# A minibinder against a tRNA-guanine transglycosylase-like domain

The binder covers an exposed β-strand edge, the largely hydrophobic helical face beside it, and a charged loop at the rim. This surface belongs to the target, a tRNA-guanine(15) transglycosylase-like domain-containing protein from Amniota. The binder has 86 residues, forming a short strand and three helices.

Target sequence: MMIGVIEGGDVLEERLRSARETAKRPVAGFLLDAFQGNTMTKEIKLELLTSVIAELPEDKPRLIHGIGKPDEVLECIKRGIDIFDSCFPYQVTERCCALSFNYDYQLNTETADIKEDGKTEVRKDDEKTNDETCSEAQEMTSFEIHLKEIKYQDDFNPIVNGCSCYCCQNHSRAYIHHLVVTKELLAYVLLMMHNFQHYFSFFSSVRNALKEDKLDQLSKIISRQAL

Starting binder sequence: SRRRDAVWILIFGDLDALLRLLRKYKDKDPEAYELLAQLLRYMLEQIDADIDEMSERDPDGDDPIVRSFPERVDRLADELERIARS

Co-folded model of the target and the binder:
């Protein structure tokens, strides 16, 4: 089995050359990397990625490495990426964070702020833009909560209400906060159980949205949470 | 025809990292070890289900990428069993 790797780093013309040359080879699919440039906006990175994808045949799978944030995943899907090779849920766990984002596009039709079920509403108890965390927070995304923060020490809710993972079924945010603060190894295992199940469920939701032709609805919900 | 109306997540790098951690915890923290082993079994089951769905969408069985996944899963399952025996 041969996977064609698209090379060229952050240099578009080298990526385009690599894509054109690799597309001529008898490969089973293509592996791309995200653009890494610190001065590139997300929009520029996606535009450049689109240009590279345009040089690839449509009848073979396209894999991307290094993209795991839910909003970026959806943008790559729209541009024709099929397979994601990502360590995102593991990285979230390594920074003592828990994925908290909402991926249920059936609940958020047009106006998602209904009082009776607002507890699943995007950004209600989520201060993703609030920078009250330590040095680990500089890699933190708006899709997660940092359970080391003091506000969780007496929060007796699960990480995510309604989550069926072992951690949410058995433990509160306060319990996980305690384990994290006391540096118990169990904290990381419980966070991993939650984060991987949440991330798999996100991809299941994406597949369902594609089957139902509702990717735009899911994308809107995720995009709101990326801000 | 293009058959890419679904998307998939590969976590084999994460599985390798979790297996190293499982090995590390085996004699150190029995509760953490058992839960991590439970997580690894869950993840392998999810990957097997995804492979089954991919195979249904590739009835000719000629997608070389999809065909490579069972071997990778088998290697990881064998390593999990090896750790459990040691």
């Amino acid at each position: 089995m041969m996977i064609g790797v698209i090379e060229g780093g952050d240099v578009l013309e080298e990526r385009l050359r690599s894509a054109r040359e690799t597309a001529k080879r008898p490969v089973a699919g293509f592996l791309l990397d995200a653009f890494q440039g610190n001065t590139m906006t997300k929009e520029i990175k996606l535009e450049l990625l689109t240009s590279v994808i345009a040089e690839l045949p449509e009848d073979k799978p396209r894999l991307i490495h290094g993209i795991g944030k839910p909003d970026e995943v959806l943008e790559c899907i729209k541009r024709g990426i099929d397979i994601f090779d990502s360590c995102f849920p593991y990285q979230v766990t390594e920074r003592c964070c828990a994925l908290s984002f909402n991926y249920d596009y059936q609940l958020n039709t047009e106006t998602a702020d209904i009082k009776e079920d607002g507890k699943t509403e995007v950004r209600k108890d989520d201060e993703k833009t609030n920078d009250e965390t330590c040095s680990e927070a500089q890699e933190m995304t708006s899709f997660e909560i940092h359970l080391k923060e003091i506000k969780y020490q007496d929060d007796f809710n699960p990480i995510v209400n309604g989550c069926s993972c072992y951690c949410c079924q058995n433990h509160s945010r306060a319990y996980i906060h305690h384990l994290v603060v006391t540096k118990e190894l169990l904290a990381y295992v419980l966070l991993m159980m939650h984060n991987f199940q949440h991330y798999f469920s996100f991809f299941s939701s994406v597949r369902n949205a594609l089957k139902e032709d509702k990717l735009d609805q899911l994308s809107k919900i995720i995009s709101r949470q990326a801000l | 025809s293009r058959r890419r109306d679904a998307v998939w997540i590969l976590i084999f790098g994460d599985l390798d990292a979790l297996l190293r951690l499982l090995r590390k915890y085996k004699d150190k923290d029995p509760e953490a070890y058992e839960l991590l082993a439970q997580l690894l079994r869950y993840m392998l089951e999810q990957i097997d289900a995804d492979i089954d769905e991919m195979s249904e969408r590739d009835p000719d069985g000629d997608d070389p990428i999809v065909r490579s996944f069972p071997e990778r899963v088998d290697r990881l399952a064998d390593e999990l069993e090896r750790i459990a025996r040691s």

All structures and binding outcomes here are computed, not measured. Each mutant is built on, and compared with, the best design so far, called the reference.

## The binder's strand, loops and helical face

Should G to S at position 61 be adopted, the target is predicted to be held more tightly. Neither residue makes lasting contact with the target from this binder loop. Elsewhere, binder M54 gains contact with target R207, while binder R2 loses its salt bridge to target D82 and its approach to the like-charged target R62. Serine may restrict a flexible loop, but the contacts offer no direct explanation. This mutant becomes the reference.

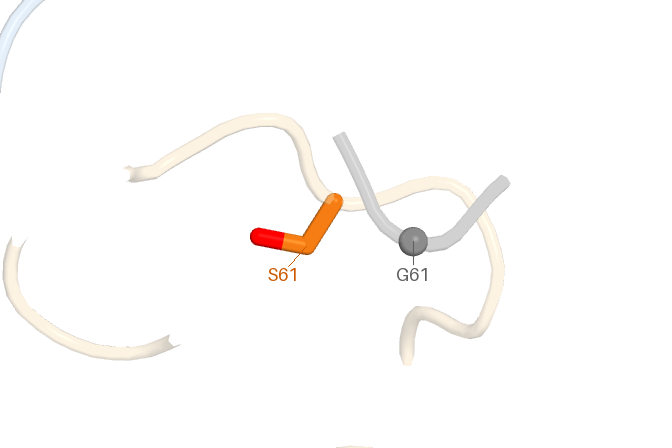
G to S at position 61, with the old binder overlaid on the new pose, the old side chain gray and the new one orange; target residues, blue in close-ups, are too distant to appear. In every panel, a dashed line is a polar contact in that particular model; the text follows the consensus of the predictions, so the two can differ.

With I to V at position 9, the mutant is predicted to perform worse against the target than the reference. Valine, one carbon smaller, still meets target Y199, F200 and F203 from the binder's strand but no longer reaches target F84. Poorer filling of this aromatic pocket may matter in this background. I9 stays.

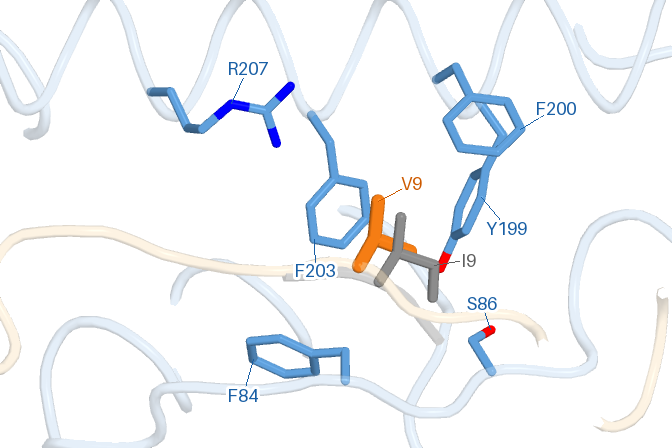
I to V at position 9, with target F84, Y199, F200 and F203.

For I to V at position 11, A to I at position 17 and L to M at position 39, predicted binding is lower. Binder V11 adds target F196 to its contact with target F200, whereas binder M39 loses F196. Binder I17 remains against target Y90, but binder D14 and L18 lose that ring, perhaps crowded off by the branched side chain. No single edit can be blamed, and none is kept.

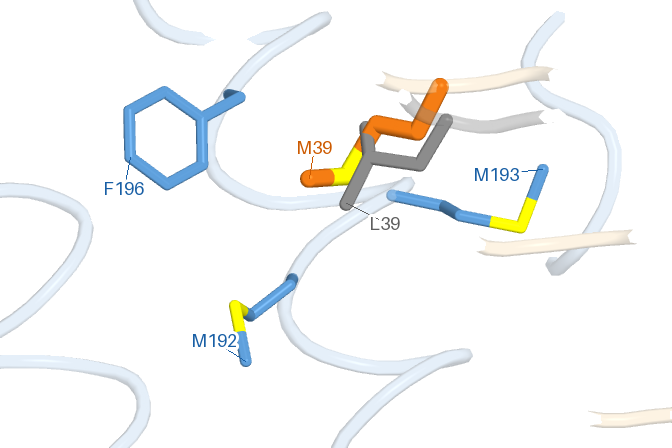
L to M at position 39, with target M192, M193 and F196.

The binder with D to F at position 58 is expected to underperform the reference by a wide margin. The loop aspartate has no persistent partner on the target, while phenylalanine rests against target P61. Binder M54, however, leaves target R207, and binder R2 again nears the like-charged target R62. Accommodating the ring may shift the pose at a cost the new contact cannot repay. D58 stays.

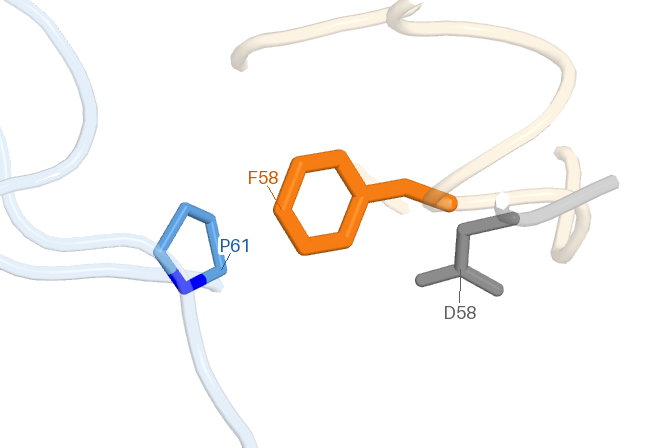
D to F at position 58 beside target P61, with the old binder overlaid on the new pose.

Following I to Q at position 11, the modelled complex is less stable. Sitting just past the binder's strand, glutamine keeps the contact with target F200 and adds hydrogen bonds to target D85 and S86. Meanwhile binder I9 loses target F84 and Y199. The new bonds probably fail to compensate for placing a polar amide beside aromatic rings, and the edit is dropped.

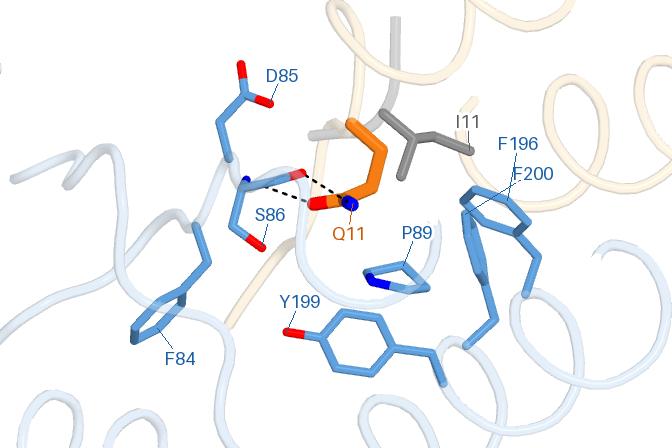
I to Q at position 11, with target F84, D85, S86, Y199 and F200.

## The flanks of the strand pairing

With V to A at position 7, D to Y at position 63 and P to A at position 64, predicted affinity is diminished versus the reference. Binder A7 keeps its backbone hydrogen bond to target R207 and its contact with target I77, but trades target F84, F203 and L210 for V206. Binder Y63 meets target P61 as aspartate does, and binder A64 loses target A28 and only grazes target M1. The alanines plausibly leave hydrophobic surface uncovered, though the edits are not separated. All are dropped.

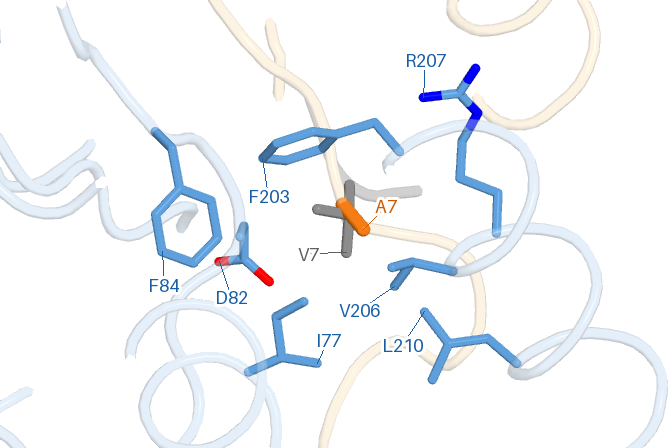
V to A at position 7, with target I77, F84, F203, V206 and L210.

Should D to N at position 5 be adopted, the target is expected to be held about equally tightly. Aspartate in this binder loop only brushes target R207 and L210, and asparagine brushes just L210. Removing the charge from so loosely engaged a residue appears to matter little. The reference is unchanged.

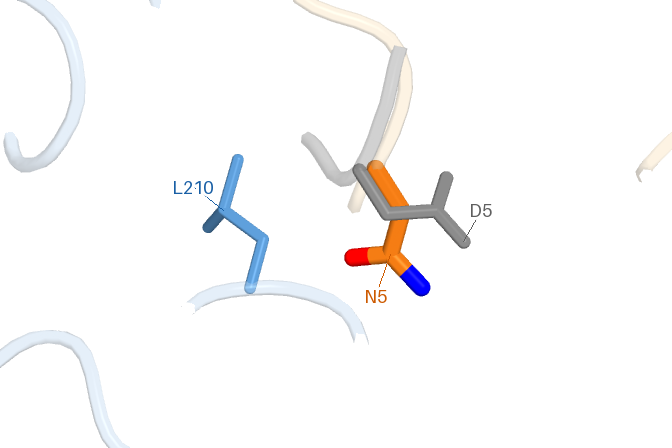
D to N at position 5, with target L210.

The mutant with D to E at position 50, E to D at position 53 and P to A at position 64 performs worse than the reference in the prediction. Binder E50 preserves the salt bridge to target R207, but the shorter binder D53 loses its own. Binder A64 again gives up target A28. Either loss could contribute, and the edits are not kept.

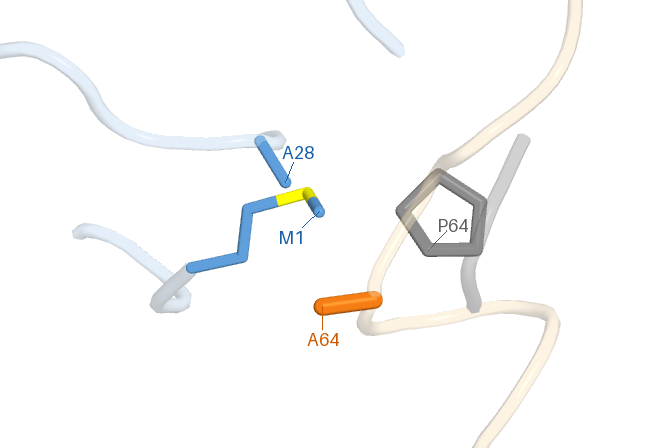
P to A at position 64, with target M1 and A28.

## The charged rim and the target's helices

For D to R at position 5, L to M at position 18 and Y to W at position 42, computed binding is higher. Unlike the loosely engaged aspartate, binder R5 hydrogen-bonds to the backbone of target D59 and lies along target K60, P61 and D82. Binder M18 keeps target Y90 and M192 and adds F196, while binder W42 keeps target Q197 and adds F200.

A long cationic side chain seems suited to the rim's backbone carbonyls and acids, while flexible methionine and broad tryptophan can cover more aromatic surface. The credit belongs to the set, which is carried forward as the new reference.

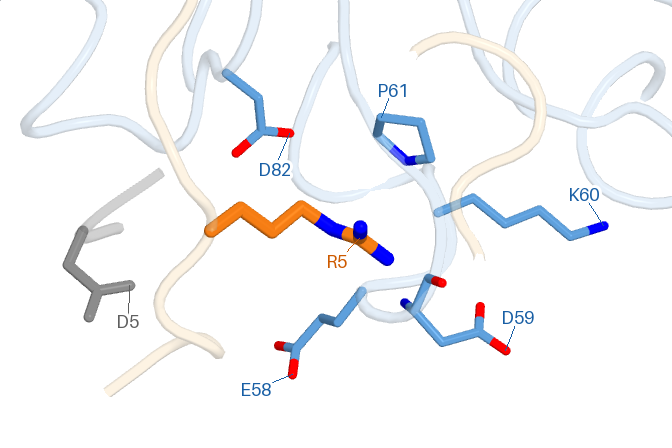
D to R at position 5 with target D59, K60, P61 and D82, the old binder overlaid on the new pose.

The binder with A to L at position 17, K to R at position 28 and D to F at position 58 is predicted to underperform this reference. Binder L17 still meets target Y90, but binder R28 only skims target L185, against which lysine rests. Binder F58 settles on target P61 and D82, and binder R5 loses target D59 and K60. The ring may compete with R5 for the rim. None of these edits is kept.

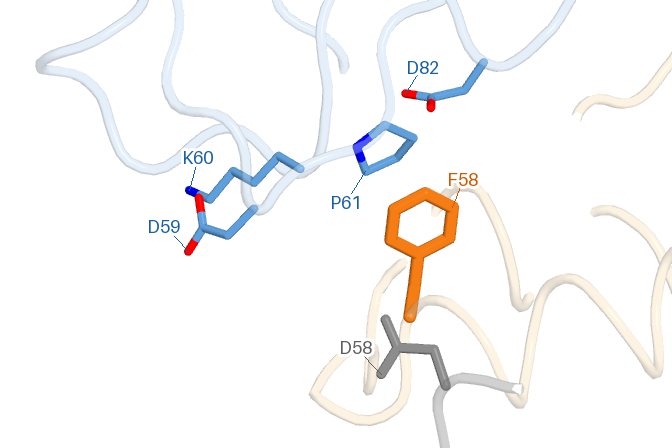
D to F at position 58 with target D59, K60, P61 and D82, the old binder overlaid on the new pose.

Following R to F at position 3, Y to R at position 25 and Q to V at position 46, the modelled complex is far less stable. Binder F3 forfeits arginine's salt bridge to target D82 and lies on target K60, P61 and D82, apparently displacing binder R5. Binder R25 retains target L185 but loses V189, putting a charge by an aliphatic patch. Binder V46 still contacts target F200. The individual costs are unresolved, and the reference stands.

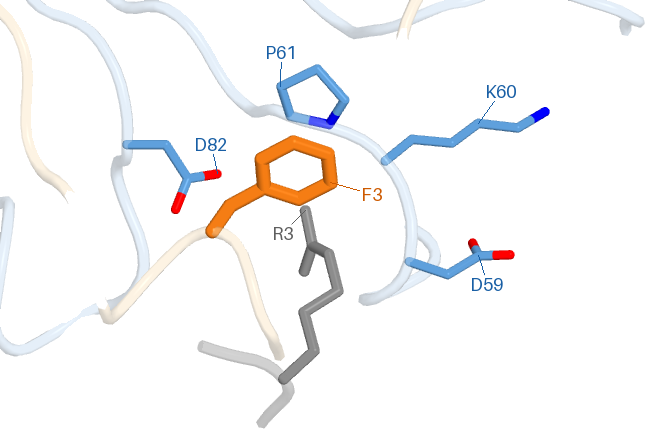
R to F at position 3 with target D59, K60, P61 and D82, the old binder overlaid on the new pose.

With D to A at position 14, R to H at position 57 and D to R at position 74, predicted affinity is greatly diminished. Binder A14 keeps target F196 but loses C87 and Y90. Binder H57 gives up a slight touch on target K211, and position 74 has no lasting target contact in either form. Binder R5 also loses target D59 and K60. Shortening D14 is the most visible suspect, but indirect effects of the other edits remain possible. All are dropped.

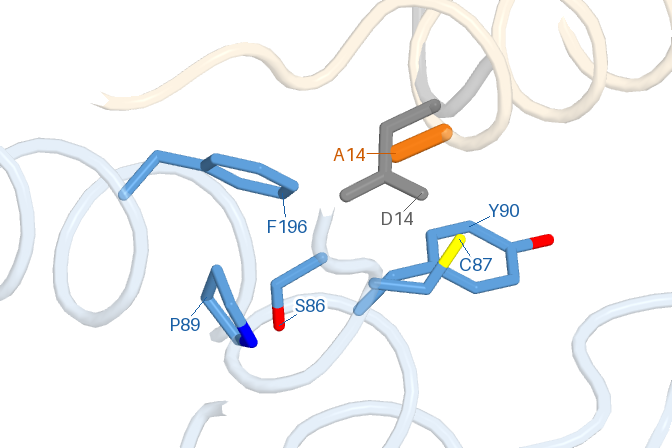
D to A at position 14, with target C87, Y90 and F196.

## The strand edge and the hydrophobic face

Should L to R at position 10, E to N at position 31 and Q to M at position 46 be adopted, the target is predicted to be held more weakly. Binder R10 exchanges target I83 for L63 and loses the backbone pairing with target S86, while keeping that with target F84. Binder N31 scarcely reaches target L186, binder M46 stays on target F200, and binder R5 loses much of its hold on the rim. Arginine may fit the strand edge less well than leucine, though it is not tested alone. The reference stands.

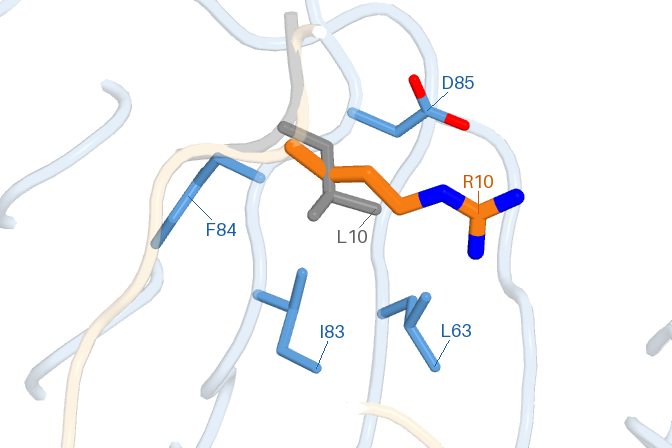
L to R at position 10, with target L63, I83, F84 and D85.

With I to V at position 9 made on the current reference, the mutant's predicted performance is on a par with it. Valine again loses target F84 while keeping Y199 and F203. The same edit is costly in the earlier background, so its effect seems to depend on the surrounding residues; the contacts do not show why. I9 is retained.

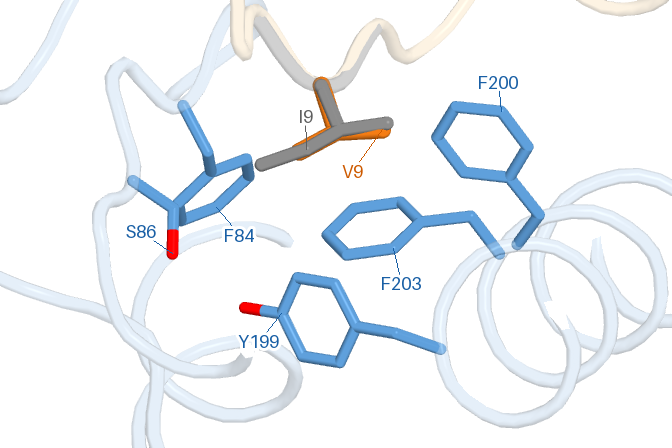
I to V at position 9, with target F84, S86, Y199, F200 and F203.

For L to A at position 36, predicted binding is lower. Alanine in the binder's second helix still touches target V189, and the losses appear in the first helix: binder D14 leaves target C87, and binder M18 leaves target Y90 and F196. Leucine may therefore help position the neighbouring helix as well as touching the target. L36 stays.

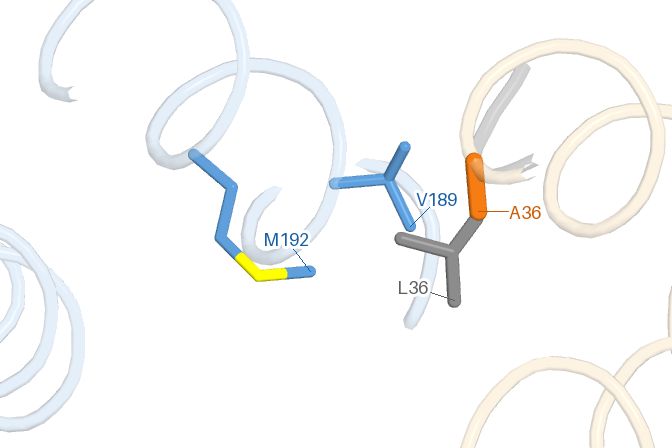
L to A at position 36, with target V189 and M192.

## The whole interface

The best design carries G to S at position 61, D to R at position 5, L to M at position 18 and Y to W at position 42. It is predicted to bind far better than the starting binder, with a confidently modelled interface.

Final binder sequence: SRRRRAVWILIFGDLDAMLRLLRKYKDKDPEAYELLAQLLRWMLEQIDADIDEMSERDPDSDDPIVRSFPERVDRLADELERIARS

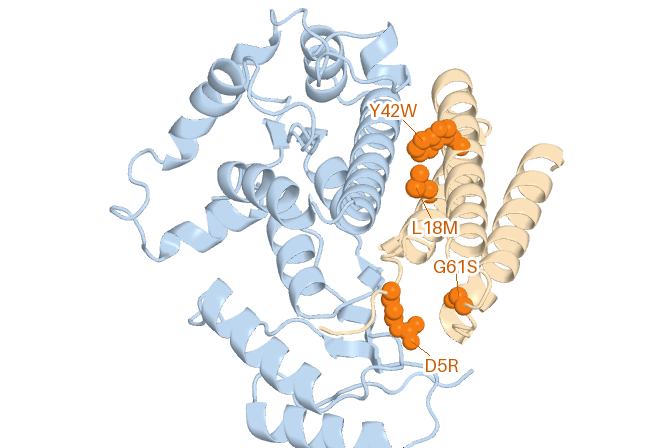
The final complex, with the target pale blue, the binder pale orange and side chains that differ from the start as orange spheres.

The predictions favor a binder whose W8 and L10 pair through their backbones with target D82, F84 and S86, while aliphatic side chains at binder positions 7, 9 and 11 meet the adjacent aromatic surface. They also favor sizeable nonpolar or aromatic residues (binder M18, Y25, L36, L39 and W42) over the target face from L185 to F200. Around this core, the favored design places binder D14 by target C87 and Y90, acidic side chains near target R207, binder P64 on target M1 and A28, and binder R3 and R5 at the charged rim.

Single edits argue against glutamine at position 11, alanine at position 36 and especially phenylalanine at position 58, while valine at position 9 is neutral at best. Combined edits suggest, less firmly, avoiding alanine at positions 7, 14 and 64, arginine at positions 10 and 25, and changes that pull binder R5 off the rim.